The target is a bacterial DUF4336 domain-containing protein.

Target sequence: MPDSLLNPSDTHLSLLQQIDADIWYYDGPTVSFYGMPYTTRMTIIRLGNGKLWVHSPCKLTDSLQQEVDSLGEVCYLIAPNKIHYLFIQQWISSYPDASSYAAPGLLKKCPDIPFSSELISTPNDAWRDQIDQLIFSGSPAMEEVVFFHKASGTLILTDLIENFPTSHFKPWQNHIAKLVGILAPDGQTPADWRISFIFGKDKARTCLKKIQAWQPKKIVIAHGECIWQDVPAFLKRSFRWLD

Starting minibinder sequence: GPAALAAYLAEHGRDVVTIFYIAKQLVQREDDGISDDDLEGDSEAWRAIRRRYRGKLEALKRLARFAVRGMLAGDPSDVLEAFRQLYRIYRAAQ

Here is the predicted structure of the unmutated complex.
């Protein structure tokens, strides 16, 4: 029993849920998004040098910070689209030596958030050996930066797939969620964002082909049920609006 | 109540959700500070929406904000009232 104390990080984690070696997610508090209750979720990857890469950070509580700090040094903070920035300023303040990265449009939208740099279509040298990325293009409304954790085969999406269980919504909200296409197990890009691609579907199809070429085994999303198996079939179904 | 809202959505939901989400996108663009005249970010779909609902854009945004407040307050009667008015604008534009 004393030897179990030599690996305390995994046994101490009550908030962080492990996806695979060196990758975790955390389910944060629910927020309102235009009247619908949206759960929040962040993903943490520990890089080969032990530094932490944090995607779409949730509200930072003392207990969450203790678990995160037990994994390594927080160095990279990622705002993956211009909606998913809500909590990043508290992370920047709590980790002043970390670099923070803004998706397209976010610097203009949030000029008071002291982002270090803007995300582009190629991975930063700091994480390119572990994490691939691209900008999912084709919509003038919003561009999301998509990430792929190579060692675990995990695709990291934010809003490109929303996949809520029906138990999450009140019955009348489920009518709306069904029509928007965000209910598990058939979750898609929300219908209003899909419409905004009407003249950019060729760019989006090219992005989807690149995502499929990564051969992801798992998908972690920001909202609803993640996809832990049958990923090629799920991606084909979820992005059928691009057919 | 909630039953009346559910029945309304069962009857008219496709059209109501369509116009509500058009209106939500108008609100979201306004919240993002995107000008209606921003040609670099503007698509043909947005130009078509502005033409179709000319004179109604402010009403659509106001109704969407009212529906959202009703959703947050857990008040299905306010949501239903907003949806009925959105539906009337949708039908008038068809």
């Amino acid at each position: 029993m004393p030897d179990s104390l030599l690996n305390p990080s995994d046994t101490h984690l009550s908030l962080l849920q492990q996806i695979d070696a060196d990758i975790w997610y955390y389910d944060g508090p629910t927020v309102s998004f235009y009247g619908m209750p949206y759960t929040t979720r962040m993903t943490i990857i520990r890089l080969g040098n032990g530094k932490l890469w944090v995607h779409s950070p949730c509200k930072l509580t003392d207990s969450l910070q203790q678990e995160v700090d037990s994994l390594g040094e927080v160095c990279y903070l990622i705002a993956p689209n211009k909606i998913h920035y809500l909590f990043i300023q508290q992370w920047i303040s709590s980790y002043p030596d970390a670099s923070s990265y803004a998706a397209p449009g976010l610097l203009k939208k949030c000029p008071d958030i002291p982002f270090s740099s803007e995300l582009i279509s190629t991975p930063n040298d700091a994480w390119r050996d572990q994490i691939d990325q691209l900008i999912f293009s084709g919509s003038p409304a919003m561009e999301e930066v998509v990430f792929f954790h190579k060692a675990s085969g995990t695709l990291i999406l934010t809003d490109l797939i929303e996949n809520f269980p029906t138990s999450h919504f009140k019955p009348w909200q489920n009518h709306i969620a069904k029509l928007v296409g965000i209910l598990a197990p058939d979750g898609q890009t929300p219908a209003d964002w899909r419409i905004s691609f009407i003249f950019g579907k060729d760019k989006a199809r090219t992005c989807l082909k690149k995502i499929q070429a990564w051969q992801p085994k798992k998908i972690v999303i920001a909202h609803g049920e993640c996809i832990w198996q049958d990923v090629p079939a799920f991606l084909k179904r979820s992005f059928r609006w691009l057919d | 109540g909630p039953a009346a809202l559910a029945a309304y959505l069962a009857e008219h939901g496709r059209d109501v959700v369509t116009i509500f989400y058009i209106a939500k996108q108008l609100v979201q663009r306004e919240d993002d500070g995107i000008s209606d005249d921003d040609l670099e970010g503007d698509s043909e779909a947005w130009r078509a929406i502005r033409r179709r609902y000319r004179g109604k854009l402010e009403a659509l945004k106001r109704l969407a904000r009212f529906a959202v407040r009703g959703m947050l307050a857990g008040d299905p009667s306010d949501v239903l009232e907003a949806f009925r008015q959105l539906y009337r604008i949708y039908r008038a534009a068809q």

Every structure and binding outcome described here is a computational prediction, not a measurement.

## K24N

With K24N, the binder is predicted to bind the target less avidly. Lys24, in binder helix 1, lies against target Phe33 and Tyr34 and forms a salt bridge with target Asp192. Asparagine is shorter and uncharged, so it may give up support that the starting interface needs. The variant cannot be placed reliably on the target, however, and Lys24 stays.

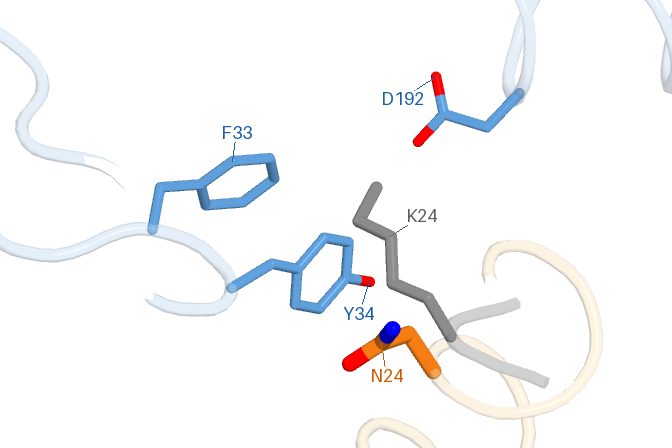
K24N, with the old side chain in gray, the new one in orange, and target Phe33, Tyr34 and Asp192 in blue. Throughout, dashed lines are the polar contacts of just the one model drawn; the text follows the consensus of the predictions, so the two can differ.

## Q25R+M71K

By the model's reckoning, the Q25R+M71K variant is a weaker binder than the parent sequence. Binder Gln25, in helix 1, hydrogen-bonds to target Asp192, while Met71, in helix 3, rests on target Gly35 and Trp172. No dependable binding mode emerges for the variant. Burying a charge in place of methionine could be costly, but either change may be responsible.

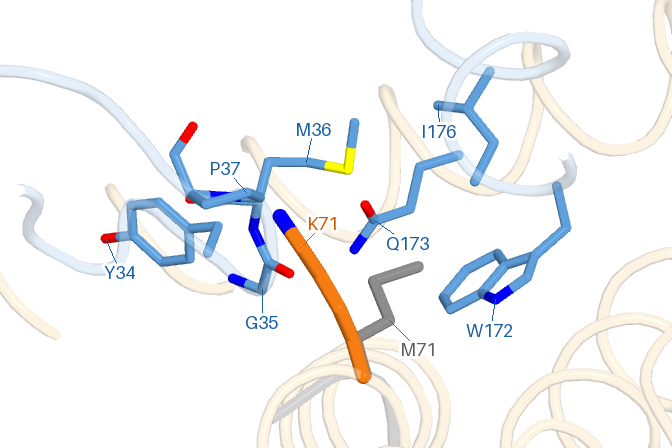
M71K, overlaid on the parent's pose, near target Gly35, Met36, Trp172 and Ile176.

## G13Y

In terms of binding the target, G13Y is expected to make the binder inferior to the parent sequence. Gly13, in binder helix 1, only grazes target Leu179. There may be too little room here for an aromatic ring, although the variant's placement is too uncertain to show a clash.

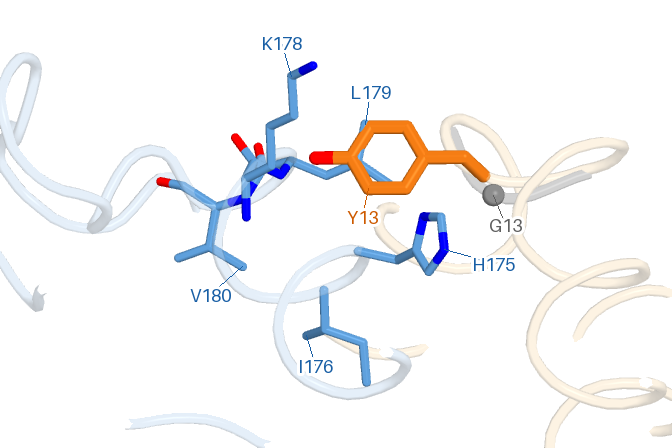
G13Y, overlaid on the parent's pose, near target His175, Ile176 and Leu179.

## V68F

With V68F, the binder is predicted to hold the target more tightly. Both side chains, projecting from binder helix 3, meet target Tyr34, but phenylalanine offers a broader, aromatic face that plausibly suits tyrosine better. Elsewhere, binder Ala6, Leu9 and Met71 gain contacts with target His175, Leu179 and Met36, respectively, while binder Val17 leaves target Ile176. V68F is carried forward.

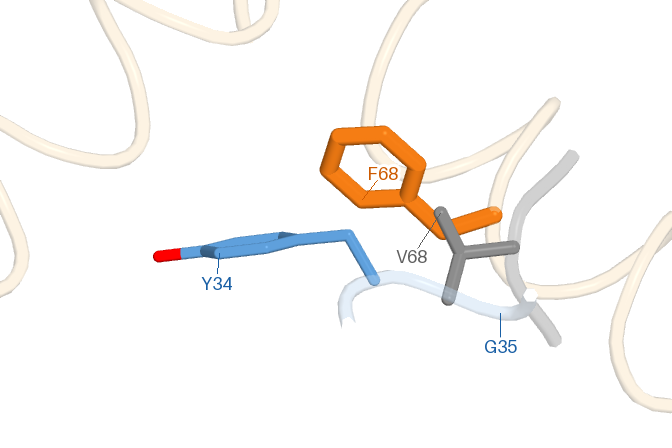
V68F beside target Tyr34 and Gly35.

## A45F

The model rates the A45F variant a far stronger binder than the parent sequence. Ala45, in binder helix 2, reaches only target Phe199. Phenylalanine keeps that contact and extends to target Pro140, Ile195 and Ser196, probably covering a largely nonpolar patch that a methyl group leaves open. Binder Tyr21 also gains hydrogen bonds to the backbone of target Leu179 and Val180, and a contact with target Ala191. A45F joins the parent sequence.

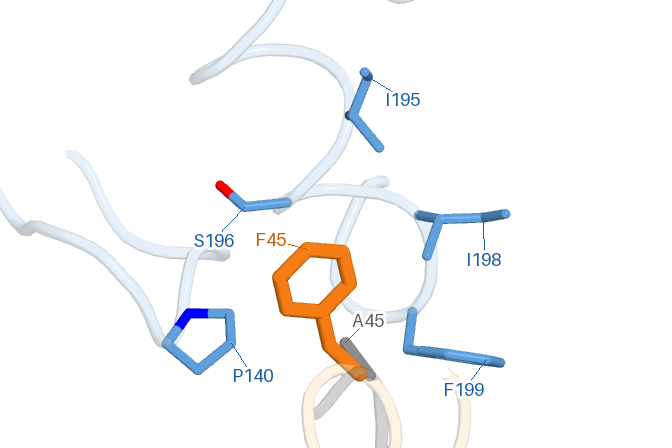
A45F among target Pro140, Ile195, Ser196, Ile198 and Phe199.

## W46M+G74M

For target binding, W46M+G74M is predicted to leave the binder far inferior to the parent sequence. Trp46, in binder helix 2, sits against target Ala141, and Gly74, in a binder loop, just brushes target Lys170 and Trp172. The variant has no trustworthy modelled orientation. Losing the large indole ring could weaken packing, and replacing glycine could strain the loop, but these effects cannot be separated.

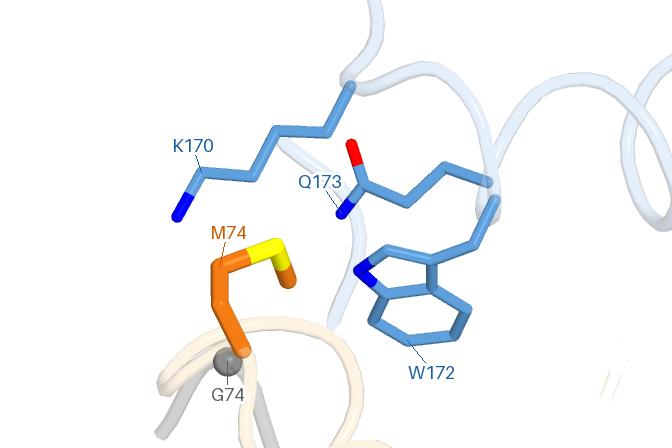
G74M near target Lys170, Trp172 and Gln173.

## Q25L+Q28M

With Q25L+Q28M, the binder is expected to bind more avidly. Both changes lie in binder helix 1. Gln25 hydrogen-bonds to the backbone of target Asp192, whereas Leu25 simply rests against that residue. Met28 keeps the contact that Gln28 makes with target Tyr34 and adds target Ile83. Binder Phe45 also picks up target Ile198, and binder Trp46 reaches target Pro140. Wider nonpolar packing seems to outweigh the lost hydrogen bond, and the changes are kept as a pair.

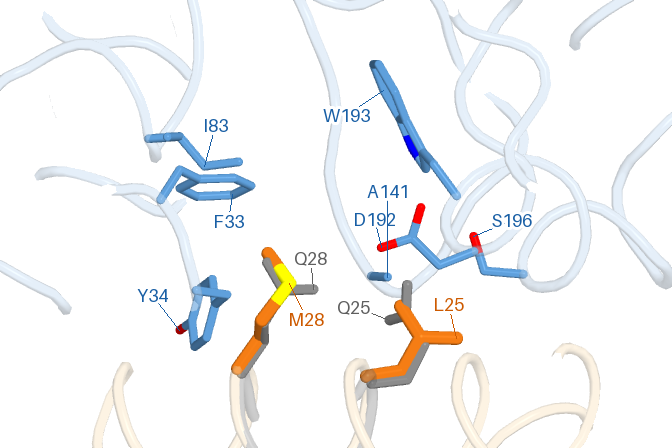
Q25L+Q28M with target Tyr34, Ile83 and Asp192.

## S43K

By the model's reckoning, the S43K variant is about as good a binder as the parent sequence. Serine and lysine both touch target Pro140 from a binder loop. The added length and charge find no new partner, and Ser43 stays.

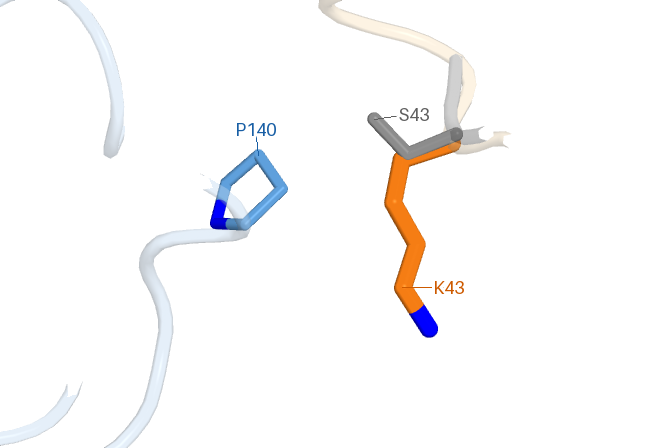
S43K next to target Pro140.

## P2V+L25Y

In terms of predicted binding, P2V+L25Y makes the binder inferior to the parent sequence. At the start of binder helix 1, Val2 settles against target Trp172, which Pro2 hardly reaches. Further along, Tyr25 contacts target Ala141 instead of Asp192. Binder Met28 and Asp32 lose their packing against target Ile83 and Lys82, respectively, and binder Tyr21 loses its hydrogen bond to target Val180. The bulky Tyr25 may displace the helix, though neither change is tested alone.

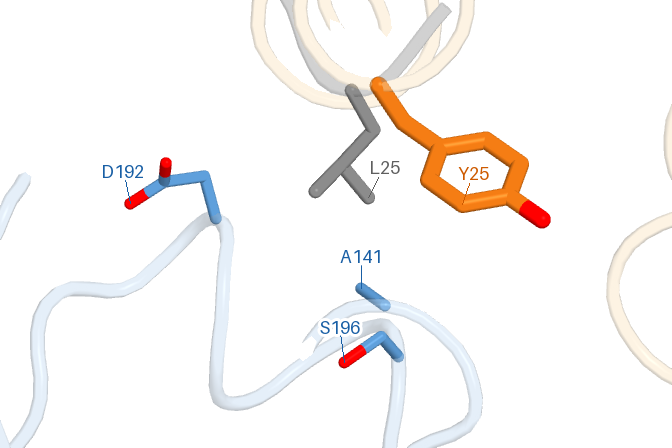
L25Y with target Ala141, Asp192 and Ser196.

## Y21S

With Y21S, the binder is modelled as binding the target more avidly. Tyr21, in binder helix 1, contacts target Val180, Ala191, Asp192 and Ile195 and hydrogen-bonds to the Val180 backbone. Serine touches only Asp192, and a salt bridge between binder Glu40 and target Lys108 also disappears. These losses do not explain the improvement. Y21S is carried forward.

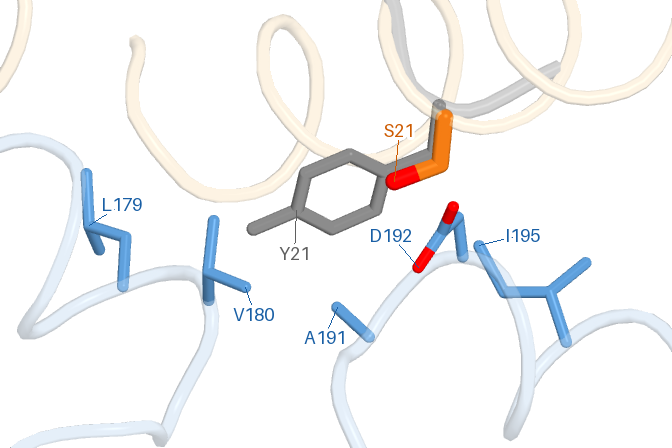
Y21S near target Val180, Ala191, Asp192 and Ile195.

## F45Y

The model judges the F45Y variant roughly as strong a binder as the parent sequence. In binder helix 2, tyrosine keeps the ring's contacts with target Pro140, Ser196, Ile198 and Phe199. It gives up target Ile195, which binder Ser21 and Leu25 now touch, while binder Val27 leaves target Tyr34. Either ring appears to serve, and Phe45 remains.

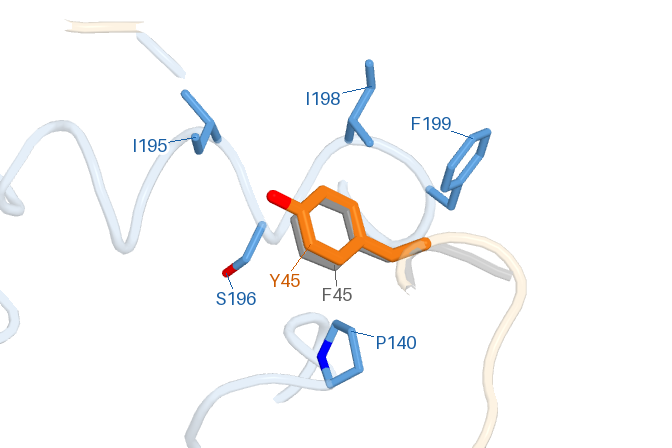
F45Y among target Pro140, Ile195, Ser196, Ile198 and Phe199.

## K24E

For binding the target, K24E is expected to leave the binder on par with the parent sequence. Lys24, in binder helix 1, lies against target Tyr34 and pairs with target Asp192. Glutamate loses these contacts and puts a negative charge near that aspartate, so the contacts do not account for the tie. Given the earlier K24N result, the interface may now depend less on this position. Lys24 is retained.

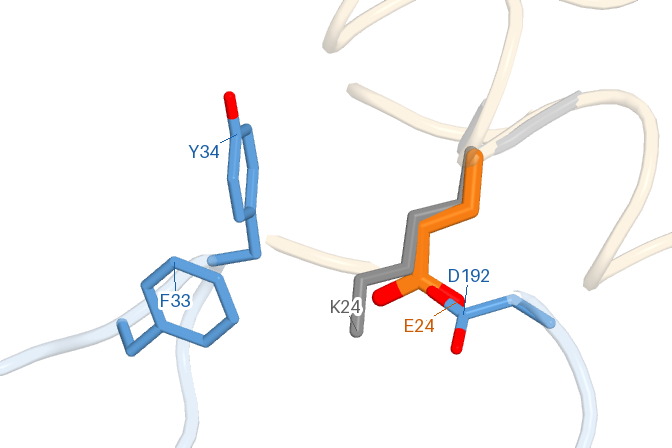
K24E with target Phe33, Tyr34 and Asp192.

## M71F

With M71F, the binder is predicted to bind much as before. Met71, in binder helix 3, contacts target Gly35, Met36 and Ile176. Phenylalanine keeps these and adds target Trp172, while binder Val27 loses target Tyr34. The site seems to accept either hydrophobic side chain, and Met71 stays.

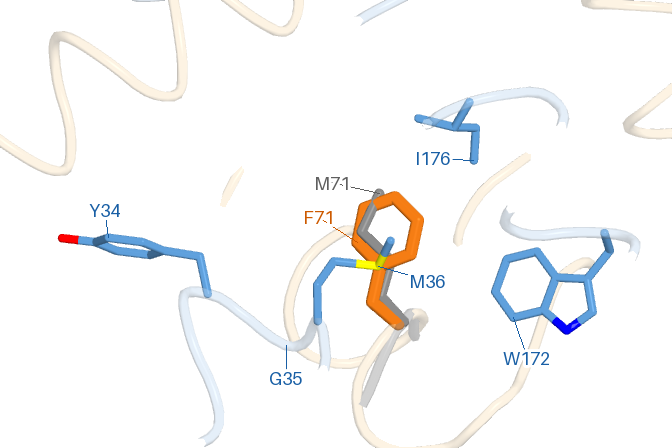
M71F beside target Gly35, Met36, Trp172 and Ile176.

## E44L

As modelled, the E44L variant binds about as well as the parent sequence. Both side chains lean on target Phe199 from binder helix 2. Any benefit from nonpolar leucine may be offset by binder Ala48 losing contact with the same ring. Glu44 is kept.

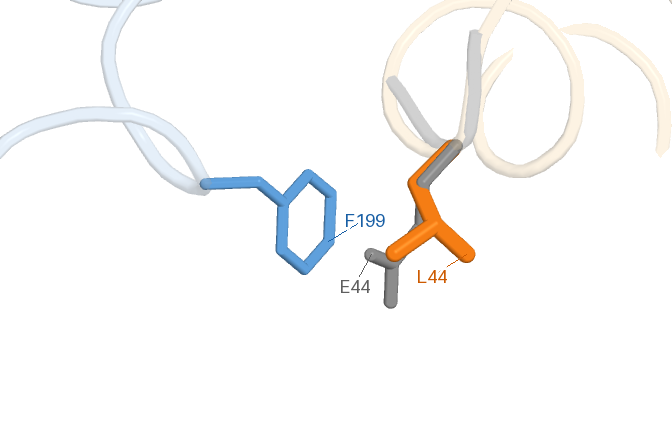
E44L next to target Phe199.

## L72E

In terms of computed binding, L72E puts the binder level with the parent sequence. This position in binder helix 3 makes a backbone-to-backbone hydrogen bond with target Gly35 whichever side chain it carries. Glutamate adds a hydrogen bond to target Ser32, which perhaps only repays the cost of shedding water. Leu72 remains.

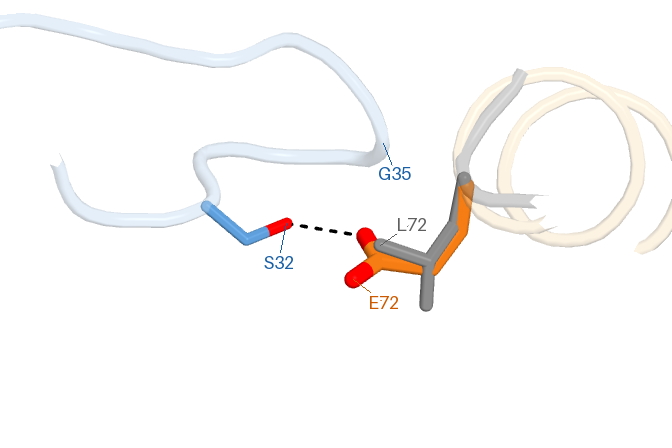
L72E with target Ser32 and Gly35.

## The resulting design

The best design carries Y21S+Q25L+Q28M+A45F+V68F. Its interface is confidently modelled, and it is predicted to bind far better than the starting sequence.

Final sequence: GPAALAAYLAEHGRDVVTIFSIAKLLVMREDDGISDDDLEGDSEFWRAIRRRYRGKLEALKRLARFAFRGMLAGDPSDVLEAFRQLYRIYRAAQ

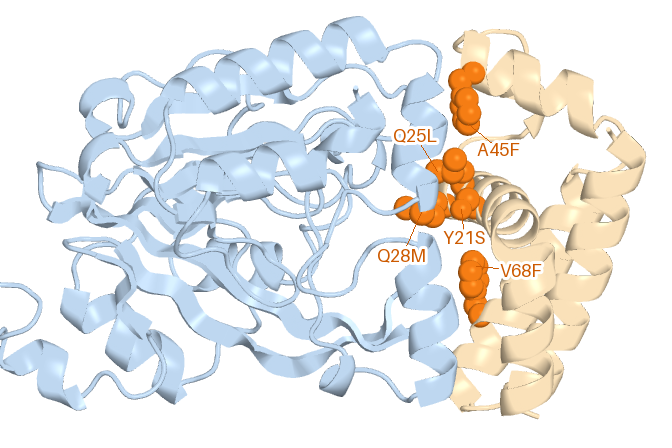
The final complex, with the target in pale blue, the binder in pale orange and the changed side chains as orange spheres.

The predictions chiefly favor an aromatic ring at binder position 45, spanning the target patch from Pro140 to Phe199. They also favor phenylalanine at position 68 against target Tyr34, and the nonpolar pair Leu25 and Met28 against target Asp192, Tyr34 and Ile83. At binder position 21, small serine is preferred to tyrosine for reasons that remain unclear, while position 71 accepts methionine or phenylalanine. Binder Asp31 and Asp32, never varied, supply polar links to target Tyr34 and to target Lys82 and Lys109, respectively.

The predictions argue against tyrosine at binder position 13, asparagine at 24 in the starting sequence, and the pairs Q25R+M71K, P2V+L25Y and especially W46M+G74M. Overall, they favor well-placed nonpolar side chains, and show no gain from any of the charges introduced.